# Side-chain replacements in a minibinder against a peptidase from Aureispira

The target is an S24/S26 family peptidase from Aureispira, and the sequence used may represent one domain of it.

Target sequence: MNNLAFYIQGNSMAPTISNGDMVICRELEPFESIEENELYAIITTSGIVMVKRIQKVRRNGNSQIIQLKLADDNQPEKSAFKIPTCNIRTLLKVEEKLTATA

Starting binder, 82 residues: MSEEEPRIIFTFTDEQMERLVRAMLKDEDLEGLSEDEIVEKLAEKYGPELKVEVSGPGISDEEIQKELIILLRHLWRKAQAQ

Predicted starting complex, target first:
């Protein structure tokens, strides 16, 4: 089970996570342990790393998760978009946020 | 490409985390040291075990070390607050 730590650049997840904060994330296993309305780090198959809130999980007839609805906290309705799980290489739950001054 | 994409990512396993936390709680070599000294010792001993991914040019070893120190200071403070 892998953990990632990295700094957040930008304000898409403001006010929940601010520019310059560090997040510590833990890889999910199994992928089906997703909790709606929680923060996740997503690594796409193209290598893009992002932090978003999962608003909604879509499942197929076998209860397999096939799509996530992701959003920025600063503009949750305008930023929302859907990503198929086949485009996700790694999904990690954000466990902690560290401010630049503790 | 994205301005929000992280430039430095530290990757570590649950087993590496457990070893680090155990050292923070039980290592007698840390007794009497300041927080800064403790974090420097932990960075020296456990830093090489971490996988570091760097995205893009121009990121120095000093920048990576600074971010590692911040991460370790946080983990140490969390361990002491337990």
């Amino acid at each position: 089970m892998n953990n990632l730590a990295f700094y957040i650049q930008g304000n898409s997840m403001a006010p929940t996570i601010s520019n310059g904060d560090m997040v510590i994330c833990r890889e999910l296993e199994p992928f089906e342990s997703i909790e709606e309305n929680e923060l996740y780090a997503i690594i796409t198959t193209s290598g893009i790393v992002m932090v978003k809130r999962i608003q909604k999980v879509r499942r197929n007839g076998n209860s397999q998760i096939i799509q996530l609805k992701l959003a920025d906290d600063n503009q949750p309705e305008k930023s929302a978009f859907k990503i198929p799980t086949c485009n996700i290489r790694t999904l990690l739950k954000v466990e902690e946020k560290l401010t630049a001054t503790a | 490409m994205s301005e929000e994409e992280p430039r430095i990512i530290f990757t570590f396993t649950d087993e590496q985390m457990e070893r680090l936390v155990r050292a923070m709680l039980k290592d007698e070599d840390l007794e009497g040291l300041s927080e800064d000294e403790i974090v420097e010792k932990l960075a020296e001993k456990y830093g090489p075990e971490l996988k570091v991914e760097v995205s893009g040019p121009g990121i120095s070893d000093e920048e990576i070390q600074k971010e590692l120190i911040i991460l370790l200071r946080h983990l140490w403070r969390k361990a002491q607050a337990q």

The site centres on the target's N-terminal strand, Asn2 to Ile8, and the following loop, Gln9 to Met13. Nearby target strands contribute Met22, Ile24, Arg26, Ile48 to Lys52, Glu96 and Leu98. The starting binder pairs its first strand with the target's N-terminal strand, entering from a loop, and lays its third helix alongside.

All structures and outcomes here come from model predictions rather than experiments. Each mutant is built on the running best and compared with it.

## p.Met1Gly and p.Phe12Tyr

Together, p.Met1Gly and p.Phe12Tyr are far superior to the starting design by the score. Binder position 1 has no steady target contact before or after. On the strand, Tyr12 adds a hydroxyl to the ring and retains backbone pairing and packing with target Asn3, though another hydrogen bond to that residue lapses. Binder Glu4 gains a hydrogen bond to the backbone of target Asn11. These modest shifts do not explain so large a gain, and neither replacement can be credited alone. Both carry forward.

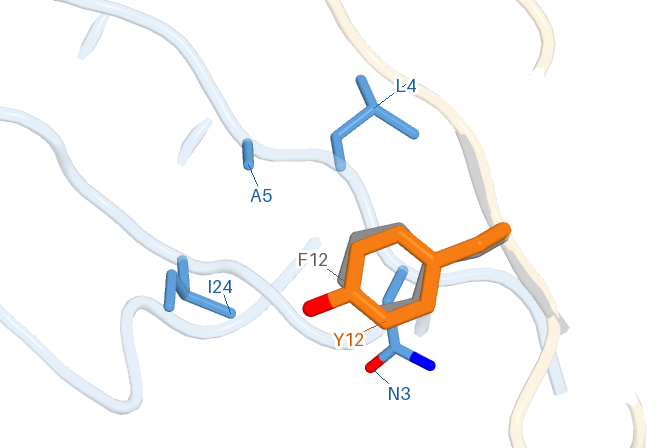
Binder p.Phe12Tyr beside target Asn3, Leu4, Ala5 and Ile24, with the old side chain gray, the new one orange and target residues blue. The close-ups each come from a single predicted structure, whose polar contacts are dashed; a bond that most other predictions lack is treated as absent in the text.

## p.Glu67Gln

The replacement p.Glu67Gln is predicted to strengthen binding. This third-helix position packs against target Tyr7 in both forms, and binder Ile70 now reaches target Met22. A neutral amide plausibly suits this aromatic and aliphatic surface better than a similarly sized carboxylate, which is costlier to shield from water. Gln67 joins the running best.

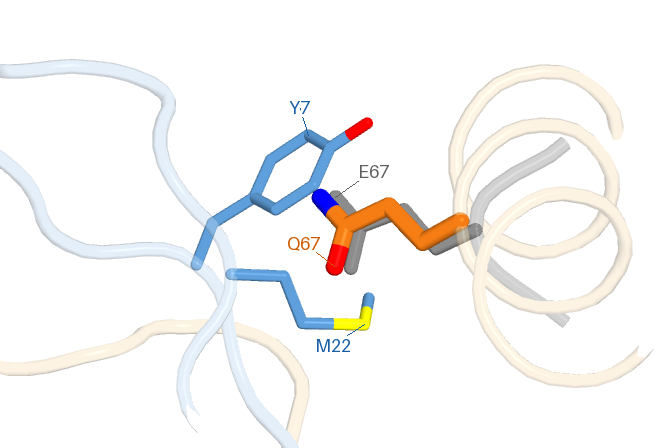
Binder p.Glu67Gln with target Tyr7 and Met22.

## p.Phe10Tyr and p.Tyr12Asn

The mutant combining p.Phe10Tyr and p.Tyr12Asn underperforms by a wide margin in silico. Previously, binder Phe10 and Tyr12 pair with and pack against target Ala5 and Asn3, respectively. The model cannot place the mutant reliably, so its contacts are uncertain. A hydroxyl near nonpolar Ala5 or the loss of the ring at position 12 could be responsible. Neither replacement is kept.

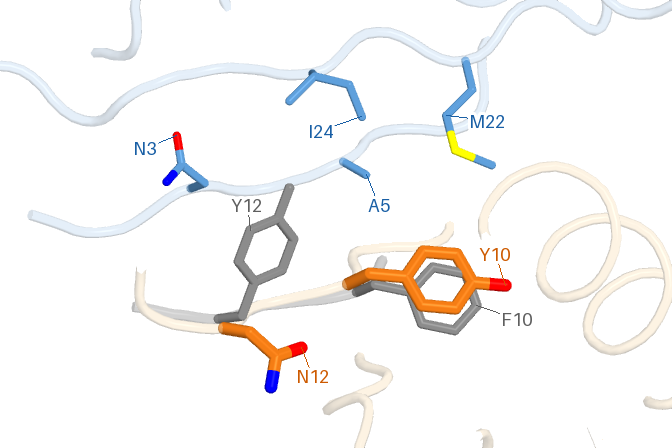
Binder p.Phe10Tyr and p.Tyr12Asn with target Asn3, Ala5, Met22 and Ile24.

## p.Pro6Val

With p.Pro6Val, the design is more likely to bind, by the model. Valine preserves proline's contacts with target Phe6 and Val49 in the loop just before the binder's strand. Around it, binder Glu5 gains backbone pairing and packing with target Gln9, and binder Glu3 meets target Ile48, while binder Glu4 lets go of the target loop. Removing proline's ring may let the backbone settle into a better arrangement. Val6 carries forward.

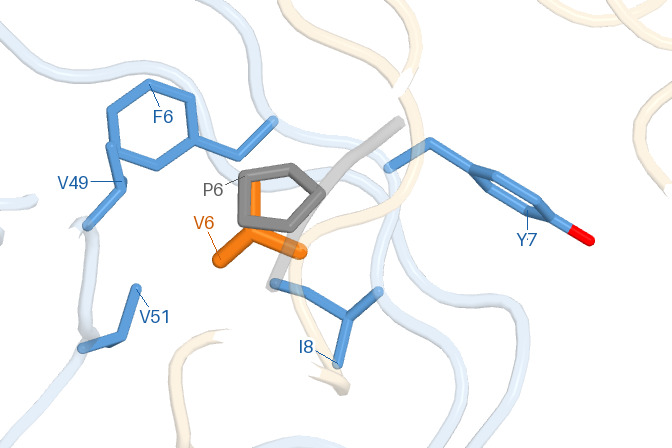
Binder p.Pro6Val among target Phe6, Tyr7, Ile8, Val49 and Val51.

## p.His74Tyr

By the score, p.His74Tyr is level with the running best. Either ring on the third helix covers target Ile24, Glu96 and Leu98. Histidine's hydrogen bond to Glu96 disappears, as does the salt bridge from binder Lys78, suggesting that these polar links are dispensable when the packing persists. His74 stays.

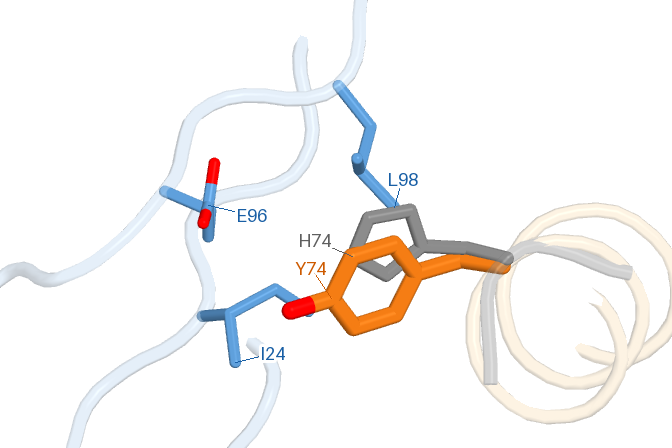
Binder p.His74Tyr with target Ile24, Glu96 and Leu98.

## p.Glu5Arg

The replacement p.Glu5Arg is expected to hurt. Binder Glu5 lies against target Gln9, Gly10 and Ser12, hydrogen bonding to the backbone of Asn11 and Ser12 and to the Ser12 side chain. Arginine retains only the backbone pairing with Gln9. The target loop probably favors a carboxylate that can accept its hydrogen bonds, whereas arginine's side chain is a donor. Glu5 is retained.

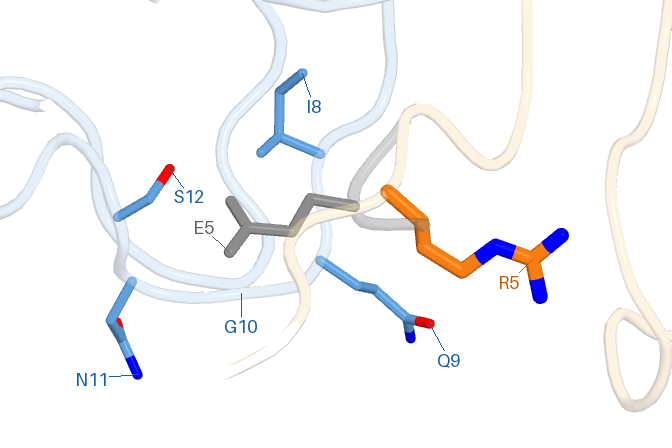
Binder p.Glu5Arg beside target Ile8, Gln9, Gly10, Asn11 and Ser12.

## p.Glu3Asp

In silico, p.Glu3Asp performs about as well as the running best. The shorter acid still touches target Ile48 from the binder's N-terminal loop, so side-chain length seems to matter little here. The replacement is not adopted.

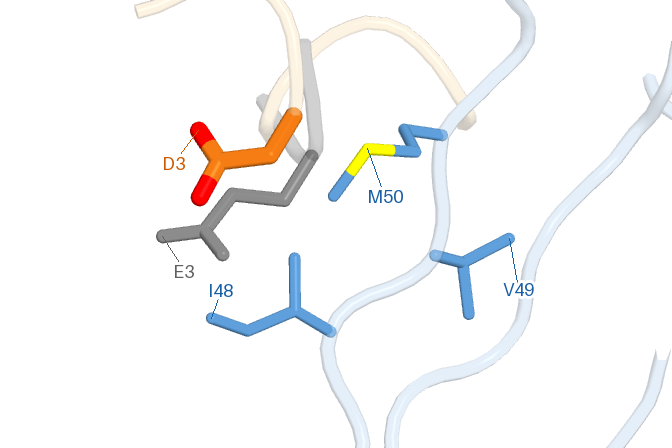
Binder p.Glu3Asp near target Ile48, Val49 and Met50.

## p.Glu63Lys and p.Gln67Lys

The pair p.Glu63Lys and p.Gln67Lys is predicted to weaken binding. On the third helix, Lys63 still hydrogen bonds to target Tyr7 but loses glutamate's packing against it. Lys67 contacts target Tyr7 and Met22, as glutamine does. Placing positive charges a helical turn apart over this uncharged patch may be unfavorable, although their separate effects are unknown. Both are set aside.

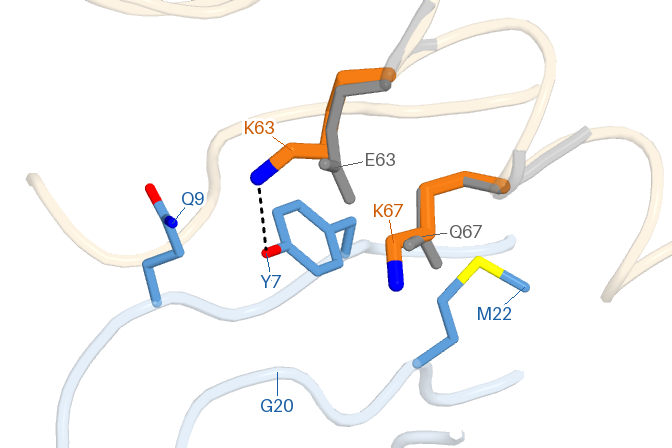
Binder p.Glu63Lys and p.Gln67Lys with target Tyr7, Gln9, Gly20 and Met22.

## p.Lys78Arg

The replacement p.Lys78Arg leaves predicted binding essentially unchanged. Arginine maintains the salt bridge from the third helix to target Glu96, without lysine's packing. Either positive side chain appears adequate, and Lys78 remains.

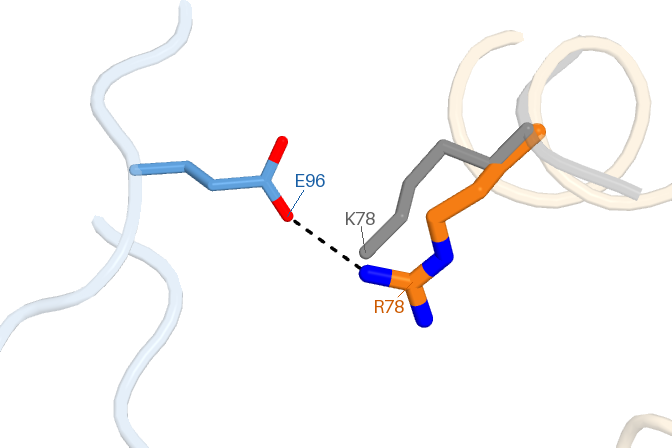
Binder p.Lys78Arg opposite target Glu96.

## p.Leu71Tyr

The p.Leu71Tyr mutant is inferior by the score. Tyrosine meets the same hydrophobic patch as leucine, formed by target Ala5, Met22 and Ile24. However, binder Tyr12 stops packing on target Asn3, and binder Asp14 loses its salt bridge to target Arg26. The bulkier, more polar ring on the helix may displace the neighbouring binder strand. The running best keeps Leu71.

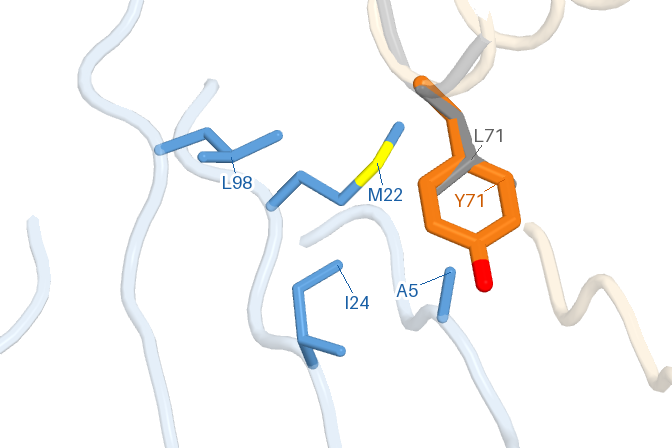
Binder p.Leu71Tyr with target Ala5, Met22, Ile24 and Leu98.

## p.Val6Met

With p.Val6Met, the design is about equally likely to bind, by the model. Methionine extends from the binder loop beyond target Phe6 and Val49 to Ile8, Met50 and Val51. The wider coverage brings no clear advantage, perhaps because ordering a flexible side chain offsets it. Val6 stays.

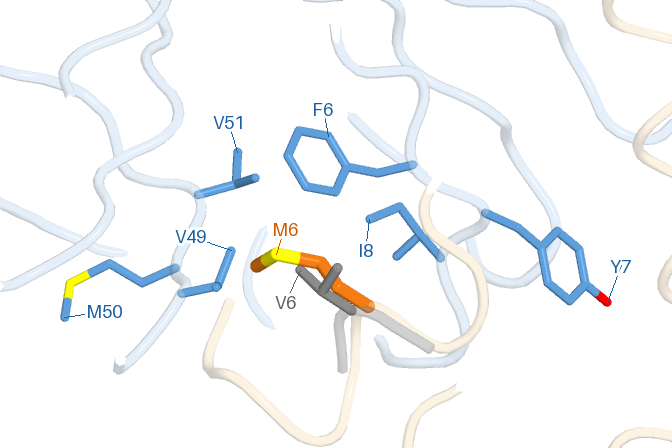
Binder p.Val6Met among target Phe6, Tyr7, Ile8, Val49, Met50 and Val51.

## p.Phe10Ala and p.Gln67Met

Combined, p.Phe10Ala and p.Gln67Met are expected to hurt greatly. Ala10 preserves strand pairing with target Ala5 but loses the ring's packing on Ala5 and Met22. Met67 keeps target Tyr7 and also loses Met22. Farther away, binder Glu5 gives up part of its hold on the target loop. A cavity left by the phenyl ring is a plausible cause, but this pair does not isolate it. Neither carries forward.

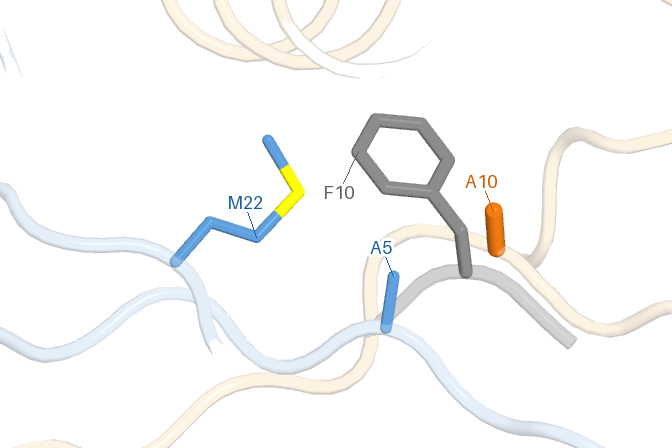
Binder p.Phe10Ala with target Ala5 and Met22.

## p.Glu5Phe and p.Asp14Phe

The mutant with p.Glu5Phe and p.Asp14Phe is far inferior by the score. Phe5 keeps only backbone pairing with target Gln9. At the start of the binder's first helix, Asp14 pairs with the backbone of target Met1, hydrogen bonds to Asn3 and forms a salt bridge with Arg26; Phe14 merely grazes Asn3. Losing polar anchors at both ends of the strand probably explains the drop, in unknown shares. Both acids are retained.

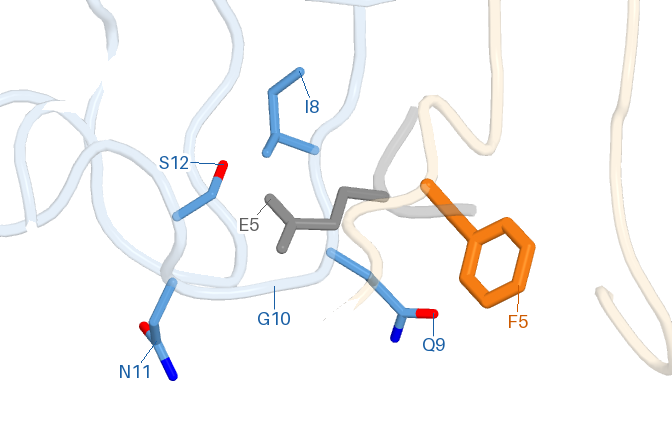
Binder p.Glu5Phe beside target Ile8, Gln9, Gly10, Asn11 and Ser12.

## p.Glu5Leu

In silico, p.Glu5Leu underperforms the running best. Like arginine and phenylalanine, leucine retains backbone pairing with target Gln9 but none of glutamate's other loop contacts. Binder Glu4 again picks up target Ser12, evidently without compensating. Since a neutral side chain also does worse, the missing carboxylate is a likelier common cause than arginine's positive charge. Glu5 stays.

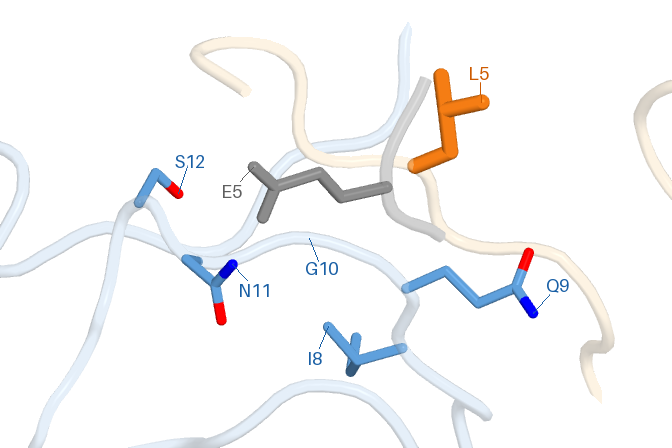
Binder p.Glu5Leu beside target Ile8, Gln9, Gly10, Asn11 and Ser12.

## p.Gly1Asp and p.Glu4Lys

Together, p.Gly1Asp and p.Glu4Lys are predicted to have little effect on binding. In the running best, binder Gly1 makes a backbone hydrogen bond with target Val51, whereas Asp1 has no lasting contact. Position 4 has none with either charge. These loop positions appear tolerant, and neither replacement is adopted.

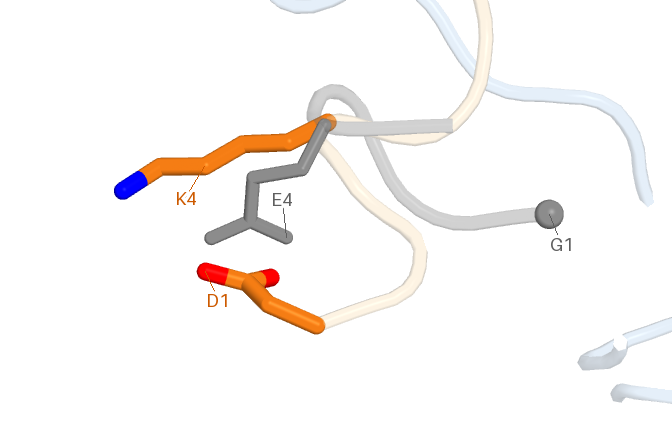
Binder p.Gly1Asp and p.Glu4Lys, with the old binder overlaid on the new pose and no target residue near enough to draw.

## p.Thr11Ser

The replacement p.Thr11Ser is expected neither to help nor to hurt. On the binder strand, threonine rests against target Leu4, while serine only brushes Asn3 and Leu4. The packing provided by threonine's methyl group seems to contribute little. Thr11 remains.

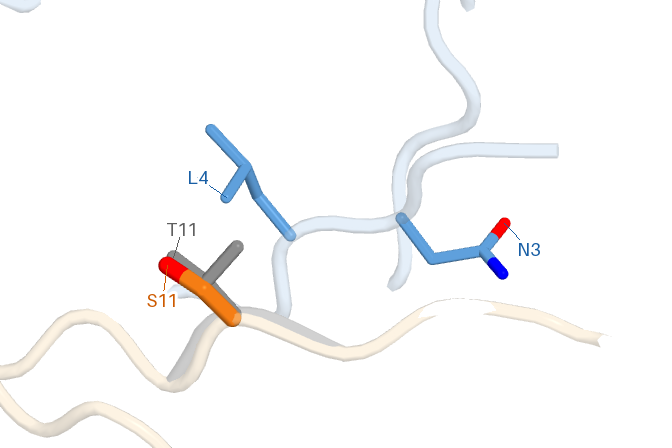
Binder p.Thr11Ser with target Asn3 and Leu4.

## p.Glu3Met

The p.Glu3Met mutant is comparable to the running best by the score. Although hydrophobic, methionine loses glutamate's contact with target Ile48 and finds no steady alternative. That contact from the binder loop therefore looks incidental. Glu3 is kept.

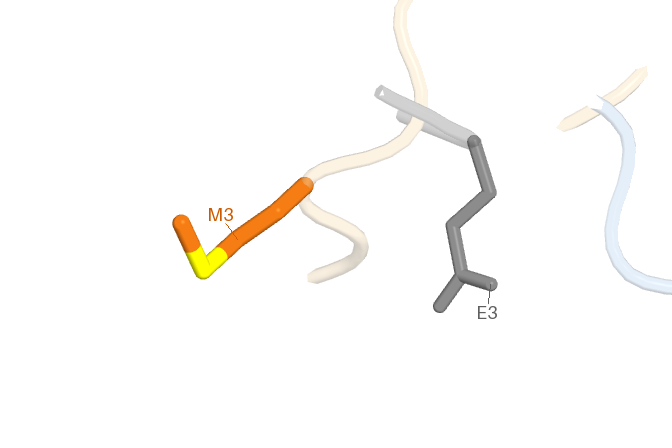
Binder p.Glu3Met, with the old binder superimposed on the new pose and no target residue within drawing range.

## p.Ile8Ser and p.Tyr12Trp

With p.Ile8Ser and p.Tyr12Trp, the design is less likely to bind, by the model. Binder Ile8 pairs with and packs against target Tyr7; Ser8 loses both interactions and touches target Phe6 instead. Trp12 keeps target Asn3 and extends to Leu4, Ala5 and Ile24, while binder Glu5 loses some loop contacts. Weaker strand pairing may outweigh the larger ring's packing, or the ring may itself disturb the fit. Both replacements are dropped.

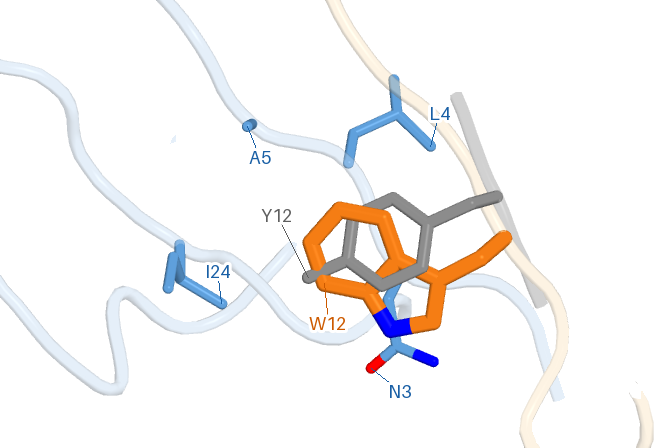
Binder p.Tyr12Trp with target Asn3, Leu4, Ala5 and Ile24.

## p.His74Arg and p.Lys78Asn

The combination of p.His74Arg and p.Lys78Asn underperforms in silico. On the third helix, Arg74 forms a salt bridge with target Glu96 and still touches Leu98, but no longer covers Ile24. Asn78 trades lysine's salt bridge and packing for a hydrogen bond to Glu96. Because p.His74Tyr tolerates losing that salt bridge, reduced packing is a plausible explanation, though neither replacement is tested alone. Neither is kept.

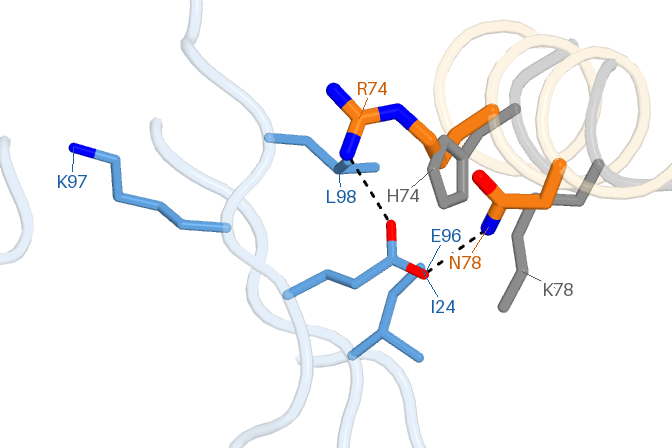
Binder p.His74Arg and p.Lys78Asn with target Ile24, Glu96, Lys97 and Leu98.

## The final design

The overall best is the mutant obtained at p.Pro6Val, which also carries p.Met1Gly, p.Phe12Tyr and p.Glu67Gln. It is far superior to the starting design by the score, and its interface is predicted with confidence.

Final binder: GSEEEVRIIFTYTDEQMERLVRAMLKDEDLEGLSEDEIVEKLAEKYGPELKVEVSGPGISDEEIQKQLIILLRHLWRKAQAQ

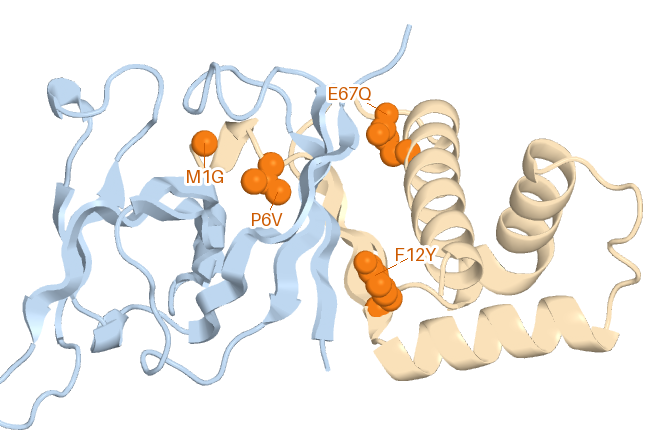
The whole final complex, with the target pale blue, the binder pale orange and side chains that differ from the start as orange spheres.

## What this target wants from a binder

The predictions favor a binder strand paired along target Asn3 to Tyr7, with an acid at each end. The clearest side-chain preference is binder Glu5, which accepts hydrogen bonds from the target's Asn11 and Ser12 loop. Binder Asp14 meets target Asn3 and Arg26 at the other end. Between them, the favored designs have valine or methionine at position 6, isoleucine at 8, phenylalanine at 10 and tyrosine at 12. Evidence for positions 8, 10, 12 and 14 comes only from combined replacements.

On the third helix, the predictions favor neutral Gln67 against target Tyr7 and Met22, and aliphatic Leu71 against target Ala5, Met22 and Ile24. Either histidine or tyrosine serves at binder position 74, covering target Ile24 and Leu98, and either lysine or arginine serves at 78, opposite target Glu96. Binder positions 1, 3, 4 and 11 tolerate the alternatives tried.

The predictions argue against replacing the binder's Glu5 carboxylate, putting tyrosine at 71 or placing lysines at both 63 and 67. They also discourage the combinations that shrink the strand's large side chains. Extra contacts alone, as with methionine at position 6, do not ensure stronger predicted binding.